# Antibody Fv substitutions against a transthyretin-like protein

The target was a transthyretin-like family protein from Spiruromorpha.

Target sequence: MRKQSFEIHGQFMCGEKPLHRAAIELWDDERSLLKSIIYILMQRRGPNDAYLARTNTNEYGEFTINATYQSETKVNPYIYVYHRCDADELPISKSRPKFKLWRTFVVKIPEKYVYDGDQALQQFDLGVYNLQFQFAVNFFFLSNNVKLI

Starting Fv, with heavy (HC) and light (LC) chains each numbered sequentially: VH: DVQLQESGPSLVKPSQTLSLTCSVTGDSITSDAWSWIRKFPGNRLEYMGYVFSRRSTHYNPSLKSRISITRDTSKNQYYLDLNSVTTEDTATYYCANSDKGYWGQGTLVTVSA VL: DIVLTQSPATLSVTPGNSVSLSCRASQSIDDYLHWYQQKSHESPRLLIKYADELMSGIPSRFRGRGRGTRFRLSINSVETEDFGMYFCQQGYRMTRTFGGGTKLEIK

The predicted pose of the binder on its target:
């Protein structure tokens, strides 16, 4: 069993304004390499992935998230992000009108930022992202939880 | 209980660097934003900036390159350095975490020959 | 820069009466408006975040409203401990700015 640690920092904007209360989940991808590629391309979590941690962006759009996880093999961490940047323009679910759509995406953590032991020696820094960006195919999550806590 | 306490000189001469320390107890300064704010005579408040990490800071453009906000996580402290001060920099300086609503008591710094 | 204009500059009230303080932004700031109270010789105290979210420990007689450019802070049945300065602050831009304040004083 190996203890492995990693830490991620980022800052999210929605245009010129800091995007507060975006939700960030940290997961371990426990899939085969081929399945991992397929789910990453689809911007989705795998059904058997391990949940590690969760945080939200602060009033400046900043976040830090970390975990220490024990596994027999090298972990494959990724973050799953939910946010509502420009989300009021999205359609309301006809079958569940109290639920709101959240924009989502996945970011894989490079292996070089995963460290043996209890501490991440170097933080993986995403930098500053304007979450108004669009994918060729956008992904959404439907929830009645306004903060996704 | 979370407490923030400013410390540093109460008198600084023009052209010198104003240096202040904020000591934080009851919460960790890691993975959060910690700010400096000052209040001029006449009740005008000015936001100076924050530090989140060594590489993630923000500064009020009005302070140009005179300001530096840094932290030492091992001491649970963060710092303000304001270079080339003038009498216009006389104010009460506060350290704060606005997300959580925590403020220090404030320290008056007078810039005078 | 986003300018916040608070009015009135001074508001005199008899305890037990209700008041409303105004803050107007020079451009839309959505709900990125926060309210602070500062009593004499005290540090600012965060009352309300994001226009209407009352901070923990703040009495329910305080209420915030607004979106866009016009915001109000209401105090129902003013108590003697409520007298002091009130500031609005925008968080829409990375560089925050404060309003000039409203002094709430006893009539």
């Amino acid at each position: 069993m190996r203890k492995q640690s990693f830490e991620i920092h980022g800052q999210f904007m929605c245009g010129e304004k800091p995007l507060h209360r975006a939700a960030i989940e940290l997961w371990d991808d426990e899939r085969s390499l081929l399945k991992s590629i397929i789910y990453i391309l689809m911007q989705r979590r795998g059904p058997n992935d391990a949940y590690l941690a969760r945080t939200n962006t602060n009033e400046y759009g900043e976040f830090t998230i970390n975990a220490t996880y024990q596994s027999e093999t090298k972990v494959n961490p990724y973050i799953y992000v939910y946010h509502r940047c420009d989300a009021d323009e999205l359609p309301i679910s006809k079958s569940r009108p109290k639920f709101k759509l959240w924009r989502t995406f996945v970011v894989k953590i490079p292996e070089k930022y995963v460290y043996d032991g209890d501490q991440a020696l170097q933080q993986f820094d995403l930098g500053v992202y304007n979450l108004q960006f669009q994918f060729a195919v956008n992904f959404f999550f439907l929830s009645n939880n306004v903060k996704l806590i | 209980d979370v407490q923030l306490q400013e410390s540093g000189p109460s008198l600084v001469k023009p052209s010198q660097t104003l240096s202040l320390t904020c000591s934080v107890t009851g919460d960790s300064i890691t993975s959060d934003a910690w700010s400096w704010i000052r209040k001029f005579p006449g009740n005008r408040l000015e936001y100076m900036g924050y530090v989140f990490s060594r590489r993630s800071t923000h500064y009020n453009p009005s302070l140009k390159s005179r300001i530096s906000i840094t932290r030492d996580t091992s001491k649970n402290q963060y710092y303000l350095d304001l270079n080339s001060v003038t009498t216009e920099d006389t104010a009460t300086y506060y350290c704060a975490n606005s997300d959580k609503g925590y403020w220090g008591q404030g320290t008056l710094v007078t810039v005078s020959a | 820069d986003i300018v916040l204009t608070q009015s009135p500059a001074t508001l005199s009230v008899t305890p037990g009466n209700s008041v409303s303080l105004s803050c107007r932004a020079s451009q839309s700031i959505d709900d990125y408006l926060h309210w602070y109270q500062q009593k004499s010789h005290e540090s600012p105290r965060l009352l309300i975040k994001y226009a209407d979210e009352l901070m923990s420990g703040i009495p329910s007689r305080f209420r915030g409203r607004g979106r866009g450019t016009r915001f109000r802070l209401s105090i129902n049945s003013v108590e003697t401990e409520d007298f002091g300065m009130y500031f609005c602050q925008q968080g829409y831009r990375m560089t925050r700015t404060f309003g000039g304040g409203t002094k709430l004083e006893i009539k």

All structures and binding outcomes here were computed, not measured.

## 1. HC Ser56Asn + LC Tyr50Phe

This variant was predicted to bind more weakly than its parent, the starting design. HC Asn56 gave up serine's hydrogen bond to target Glu62 and lay against target His9. LC Phe50 kept target His20 but exchanged Arg21 for Glu59, which lost its hydrogen bond from HC Ser98. The two missing bonds may explain the decline.

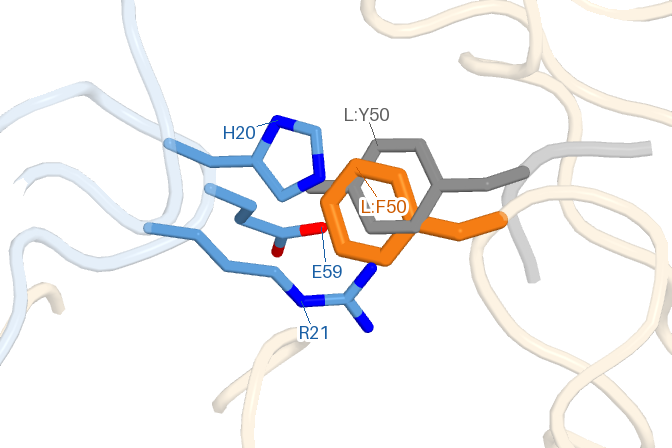
LC Tyr50Phe, with the old side chain gray, the new one orange, and target His20, Arg21 and Glu59 blue. Dashes in these pictures mark polar contacts in a single prediction; some don't hold up in repeat predictions, and the text doesn't count them.

## 2. LC Gly91Ala + LC Met94Leu

Computed binding went up, and this variant became the parent. LC Leu94 covered the same hydrophobic target residues as methionine (Met13, Pro18 and Tyr60), while LC Ala91, like glycine, only grazed Pro18. LC His34 gained a hydrogen bond to target Glu59. Less flexible residues may have steadied the loop, but neither substitution was tested alone.

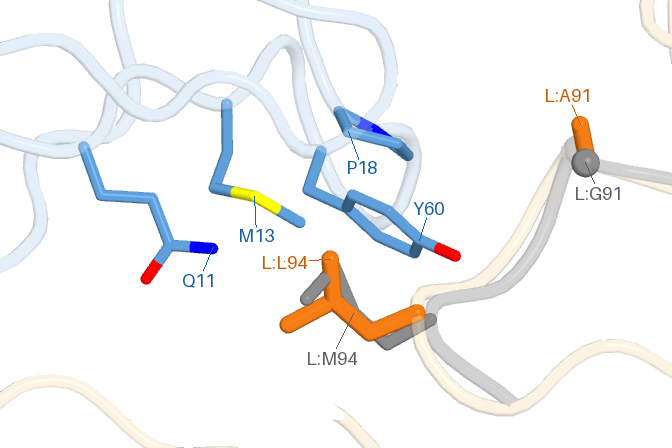
LC Gly91Ala + LC Met94Leu with target Gln11, Met13, Pro18 and Tyr60.

## 3. HC Phe52Ser + HC Asp99Leu

The pair ranked far lower, with no reliable placement on the target. In the parent, HC Phe52 rested on target strand residues His9, Glu62 and Phe63, and HC Asp99 hydrogen-bonded to target Glu59. Serine lacks the ring's surface and leucine's side chain cannot hydrogen-bond, so either could have been responsible.

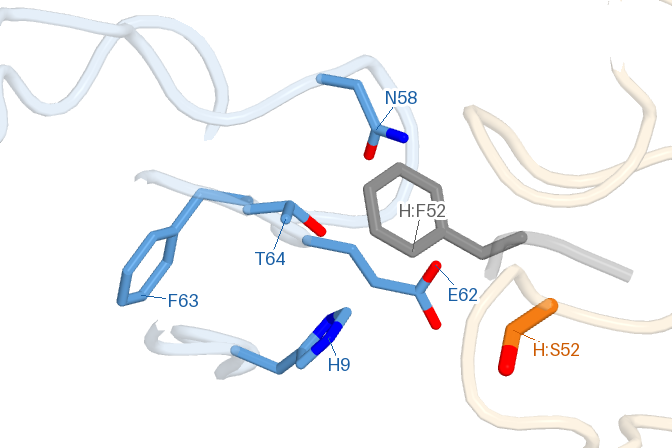
HC Phe52Ser with target His9, Asn58, Glu62, Phe63 and Thr64.

## 4. HC Asp99Asn + LC Tyr32Arg

These substitutions were predicted to impair binding severely. HC Asn99 removed a negative charge beside target Glu59, but lost one hydrogen bond to it and the contact with target Asn58. LC Arg32 still bonded to the backbone of target Pro18, without tyrosine's packing against Lys17 and Pro18. A positive charge near Lys17 may also have been unfavorable.

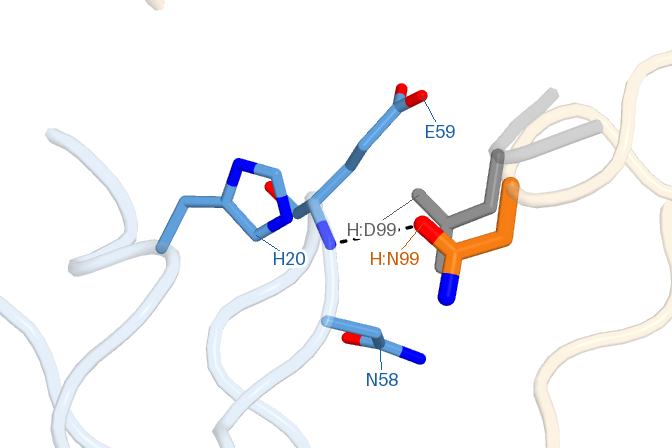
HC Asp99Asn with target His20, Asn58 and Glu59.

## 5. LC Tyr50Trp

The variant was predicted to bind more tightly and became the parent. Tyrosine had touched only target His20, whereas tryptophan reached Glu59 as well. The larger ring probably buried more of these target loops.

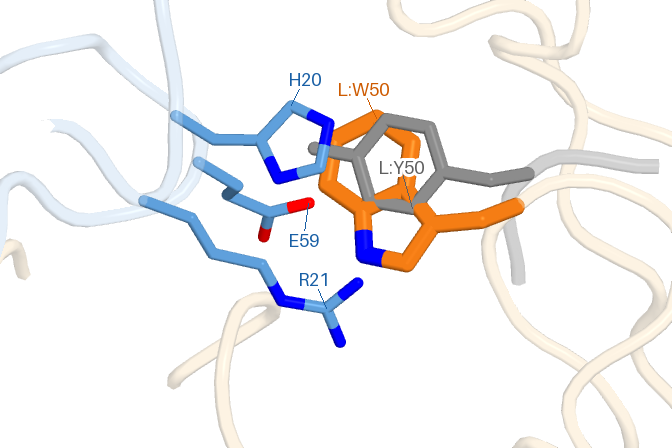
LC Tyr50Trp with target His20, Arg21 and Glu59.

## 6. HC Phe52Ile + HC Ser98Ala

Computed binding went down sharply. HC Ile52 retained target Glu62 but lost His9 and Phe63. HC Tyr50 also lost its hydrogen bonds to target Gln11 and Glu62, and HC Tyr47 its packing against target Tyr60. HC position 98 made little contact either way, so the likelier cause was a branched side chain fitting the strands less well than a flat ring.

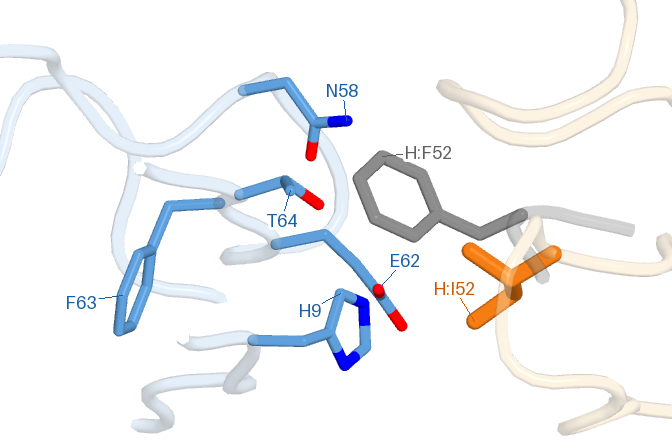
HC Phe52Ile with target His9, Asn58, Glu62, Phe63 and Thr64.

## 7. HC Asp99Pro + LC His34Gln + LC Glu53Thr + LC Arg93Asn

This combination ranked far lower, and its binding position was uncertain. It removed the charges behind two salt bridges, LC Glu53 to target Arg21 and LC Arg93 to target Glu16. It also replaced HC Asp99 and LC His34, both hydrogen-bond partners of target Glu59. Together these changes plausibly undid too much polar pairing.

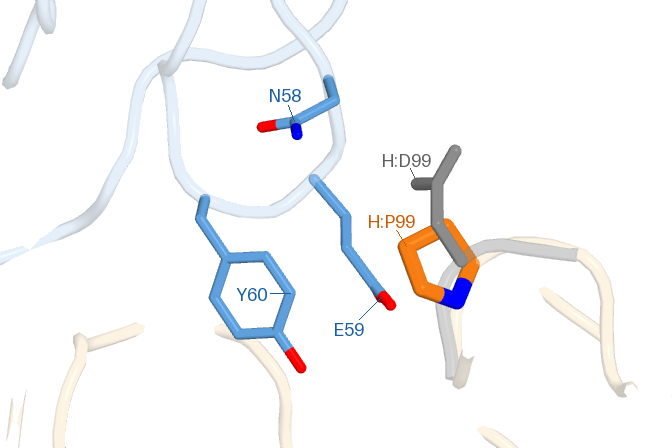
HC Asp99Pro, laid onto the parent's pose, with target Asn58, Glu59 and Tyr60.

## 8. HC Asp99Ser + LC Asp30Glu + LC Trp50Tyr + LC Leu94Arg

This variant was expected to be a much weaker binder. The Fv moved to another site, where LC Arg94 paired with target Asp28 and Glu30, LC Glu30 paired with target Lys74, and HC Ser99 and LC Tyr50 met target Glu72. Arginine may have been unsuited to the hydrophobic patch that LC Leu94 had covered, though its effect was not isolated.

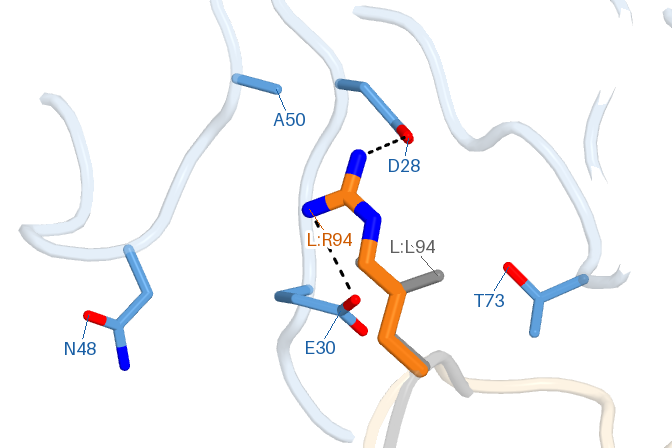
LC Leu94Arg, with the parent laid onto the new pose, beside target Asp28, Glu30, Asn48, Ala50 and Thr73.

## 9. HC Ser35Asp + HC Ser53Thr + HC Arg55Lys + HC Asp99Gln

Together these were predicted to improve binding, and all four were carried forward. HC Gln99 stayed against target Asn58 and Glu59 without aspartate's negative charge, although Glu59 lost its hydrogen bonds from this position and LC His34. HC Asp35 preserved serine's bond to target Tyr60, and HC positions 53 and 55 remained peripheral. Relieving repulsion while keeping the packing may have helped, since none of the earlier neutral replacements of HC Asp99 had been seen to retain Asn58.

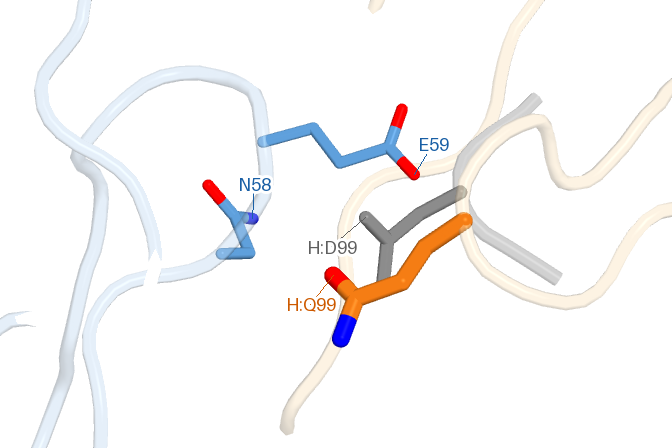
HC Asp99Gln with target Asn58 and Glu59.

## 10. HC Thr30Ser + LC Asp31Glu

Computed binding was essentially unchanged, and the parent was kept. Neither position made a lasting target contact before or after. LC Tyr32 lost its contacts with target Pro18 and His20 at no apparent net cost, while HC Gln99 gained one with target Tyr60.

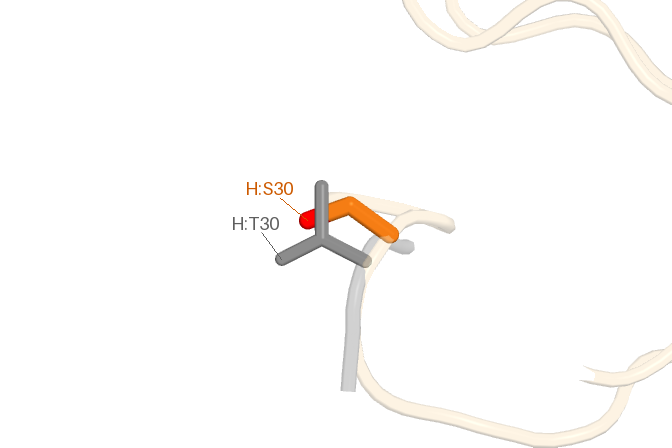
HC Thr30Ser, with no target residue near enough to draw.

## 11. HC Ala33Val + HC Phe52Trp

The variant was predicted to bind far more weakly. HC Val33 still touched target Tyr60, but the hydrogen bond from HC Tyr47 to that residue disappeared. HC Trp52 kept target His9 and Glu62 while losing Phe63 and Thr64. Both substitutions added bulk, which suggested that this region had little spare room.

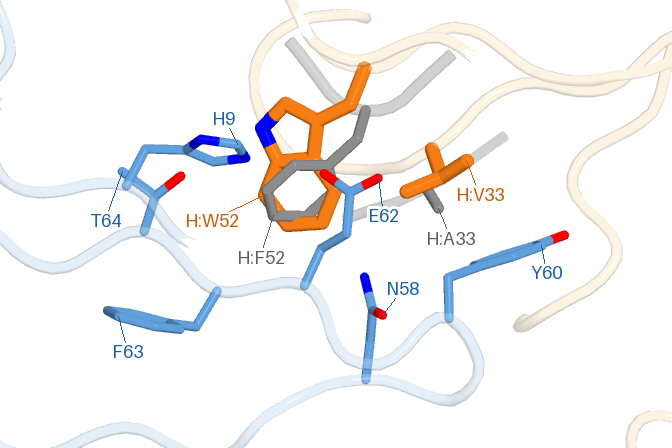
HC Ala33Val + HC Phe52Trp with target His9, Asn58, Tyr60, Glu62, Phe63 and Thr64.

## 12. HC Ala33Tyr + HC Tyr50Leu + LC Asp30Glu + LC Tyr92Trp

This set ranked far below the parent. HC Tyr33 added hydrogen bonds to target Asn58 and Glu62, but HC Leu50 lost tyrosine's bonds to target Gln11 and Glu62. HC Phe52 came away from target His9 and Phe63, and HC Tyr47 stopped bonding to target Tyr60. LC Glu30 kept the salt bridge to target Lys17, while LC Trp92 lost target Glu16. The disturbed HC contacts probably outweighed the new bonds.

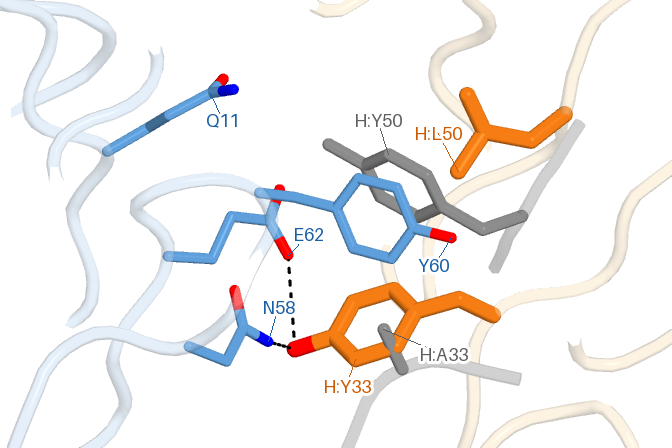
HC Ala33Tyr + HC Tyr50Leu with target Gln11, Asn58, Tyr60 and Glu62.

## 13. HC Phe52Leu + LC Asp30Glu + LC Tyr92Gln + LC Leu94Glu

Computed binding fell steeply, and no dependable complex emerged. The variant removed the HC Phe52 ring from the target's strands and the LC Tyr92 ring from target Glu16 and Lys17. It also put a charge where LC Leu94 had met target Pro18 and Tyr60. Any of these could have contributed.

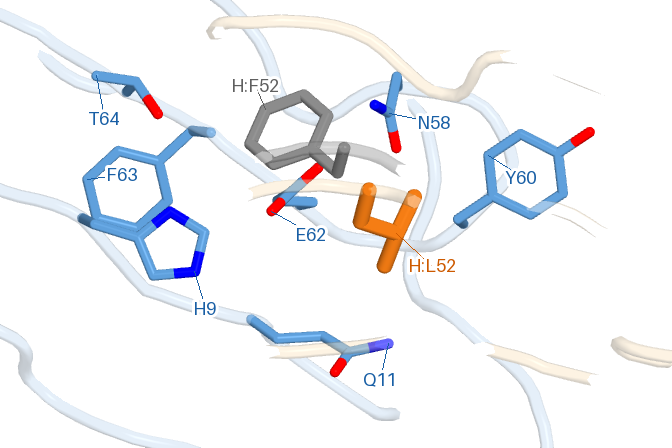
HC Phe52Leu with target His9, Gln11, Asn58, Tyr60, Glu62, Phe63 and Thr64.

## 14. HC Ser98Glu

This variant ranked about level with the parent and was not adopted. Serine had only brushed target Glu59 and Tyr60, and glutamate brushed Tyr60 alone, which may be why its charge was tolerated. LC Tyr32 again let go of target Pro18 and His20, suggesting that those contacts were dispensable.

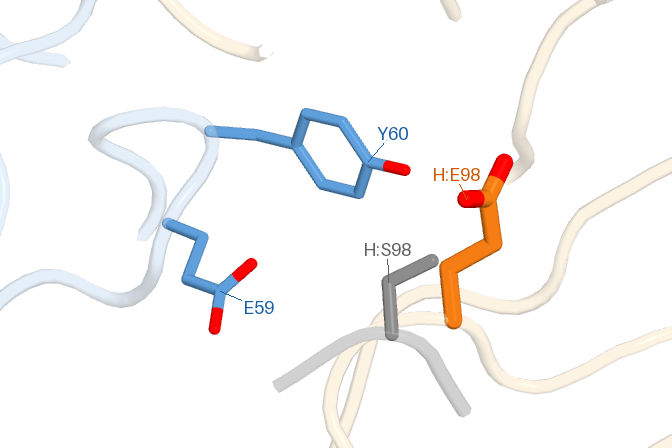
HC Ser98Glu with target Glu59 and Tyr60.

## 15. HC Tyr50His

The substitution was predicted to impair binding. Histidine kept the packing against target Tyr60 and Glu62 and the hydrogen bond to Glu62, but lost the one to Gln11, probably because it is shorter. HC Tyr47 also lost its bond to target Tyr60. New hydrogen bonds to target Glu59 elsewhere apparently did not compensate.

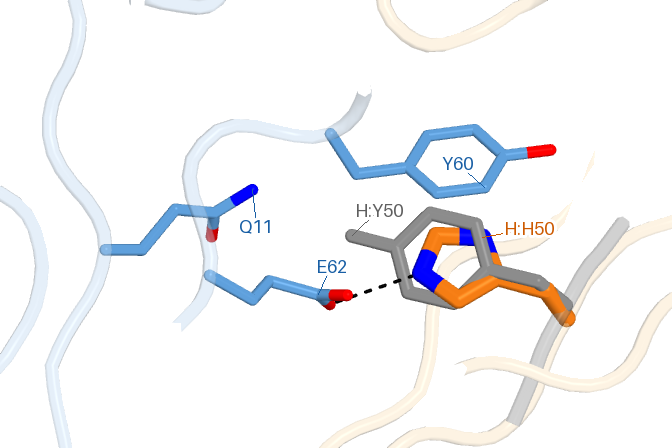
HC Tyr50His with target Gln11, Tyr60 and Glu62.

## 16. HC Ala33Ser + HC Ser56Arg + LC Trp50Tyr + LC Asp52Ser

This variant was expected to be a weaker binder. HC Arg56 replaced serine's hydrogen bond to target Glu62 with salt bridges to Glu62 and Asp125 and a bond to Gln11. HC Ser33 added a bond to target Asn58, LC Tyr50 added bonds to target His20 and Glu59, and LC position 52 stayed out of contact. These gains did not explain the result. Losing the tryptophan, or the contact between HC Phe52 and target His9, may have mattered more.

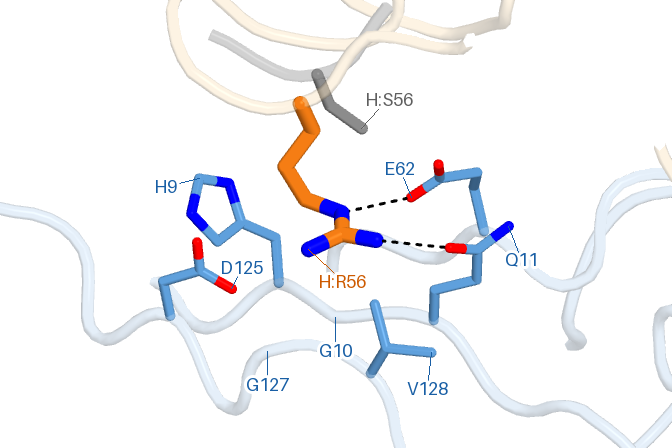
HC Ser56Arg with target His9, Gly10, Gln11, Glu62, Asp125, Gly127 and Val128.

## Final design

Variant 9 was the best overall and was predicted to bind far more tightly than the starting Fv. It carried HC Ser35Asp + HC Ser53Thr + HC Arg55Lys + HC Asp99Gln + LC Tyr50Trp + LC Gly91Ala + LC Met94Leu.

Final sequence: VH: DVQLQESGPSLVKPSQTLSLTCSVTGDSITSDAWDWIRKFPGNRLEYMGYVFTRKSTHYNPSLKSRISITRDTSKNQYYLDLNSVTTEDTATYYCANSQKGYWGQGTLVTVSA VL: DIVLTQSPATLSVTPGNSVSLSCRASQSIDDYLHWYQQKSHESPRLLIKWADELMSGIPSRFRGRGRGTRFRLSINSVETEDFGMYFCQQAYRLTRTFGGGTKLEIK

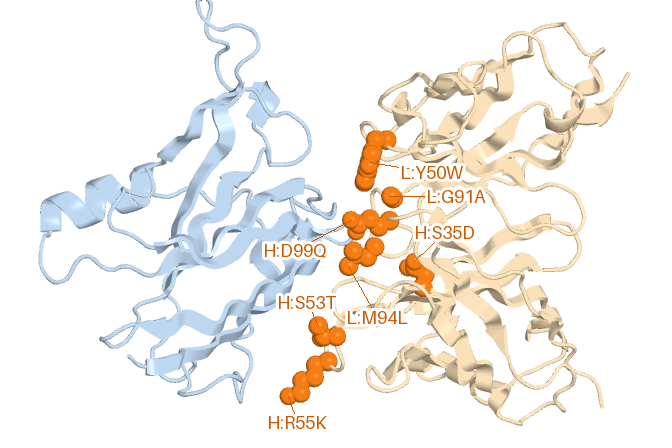
The final complex, with the target pale blue, the binder pale orange and side chains that differ from the start as orange spheres.

## What the predictions favored

The predictions favored aromatic side chains of particular sizes: HC Phe52 against the target's strands, HC Tyr50 bonding to target Gln11 and Glu62, and LC Trp50 across target His20 and Glu59. Single substitutions supported the last two. Around target Tyr60, the preferred design had small HC Ala33, hydrogen-bonding HC Asp35 and HC Tyr47, and hydrophobic LC Leu94.

It also matched the charges of the target's loops. Target Glu59 met neutral HC Gln99 and positive LC Lys49 and LC Arg96, while LC Asp30, LC Glu53 and LC Arg93 paired with target Lys17, Arg21 and Glu16, respectively.

The predictions disfavored replacing HC Phe52 or HC Tyr50, enlarging HC Ala33, putting a charge at LC positions 32 or 94, and removing salt bridges, although most of that evidence came from combined substitutions. Extra polar contacts did not raise computed binding when they came at the expense of the favored aromatic residues.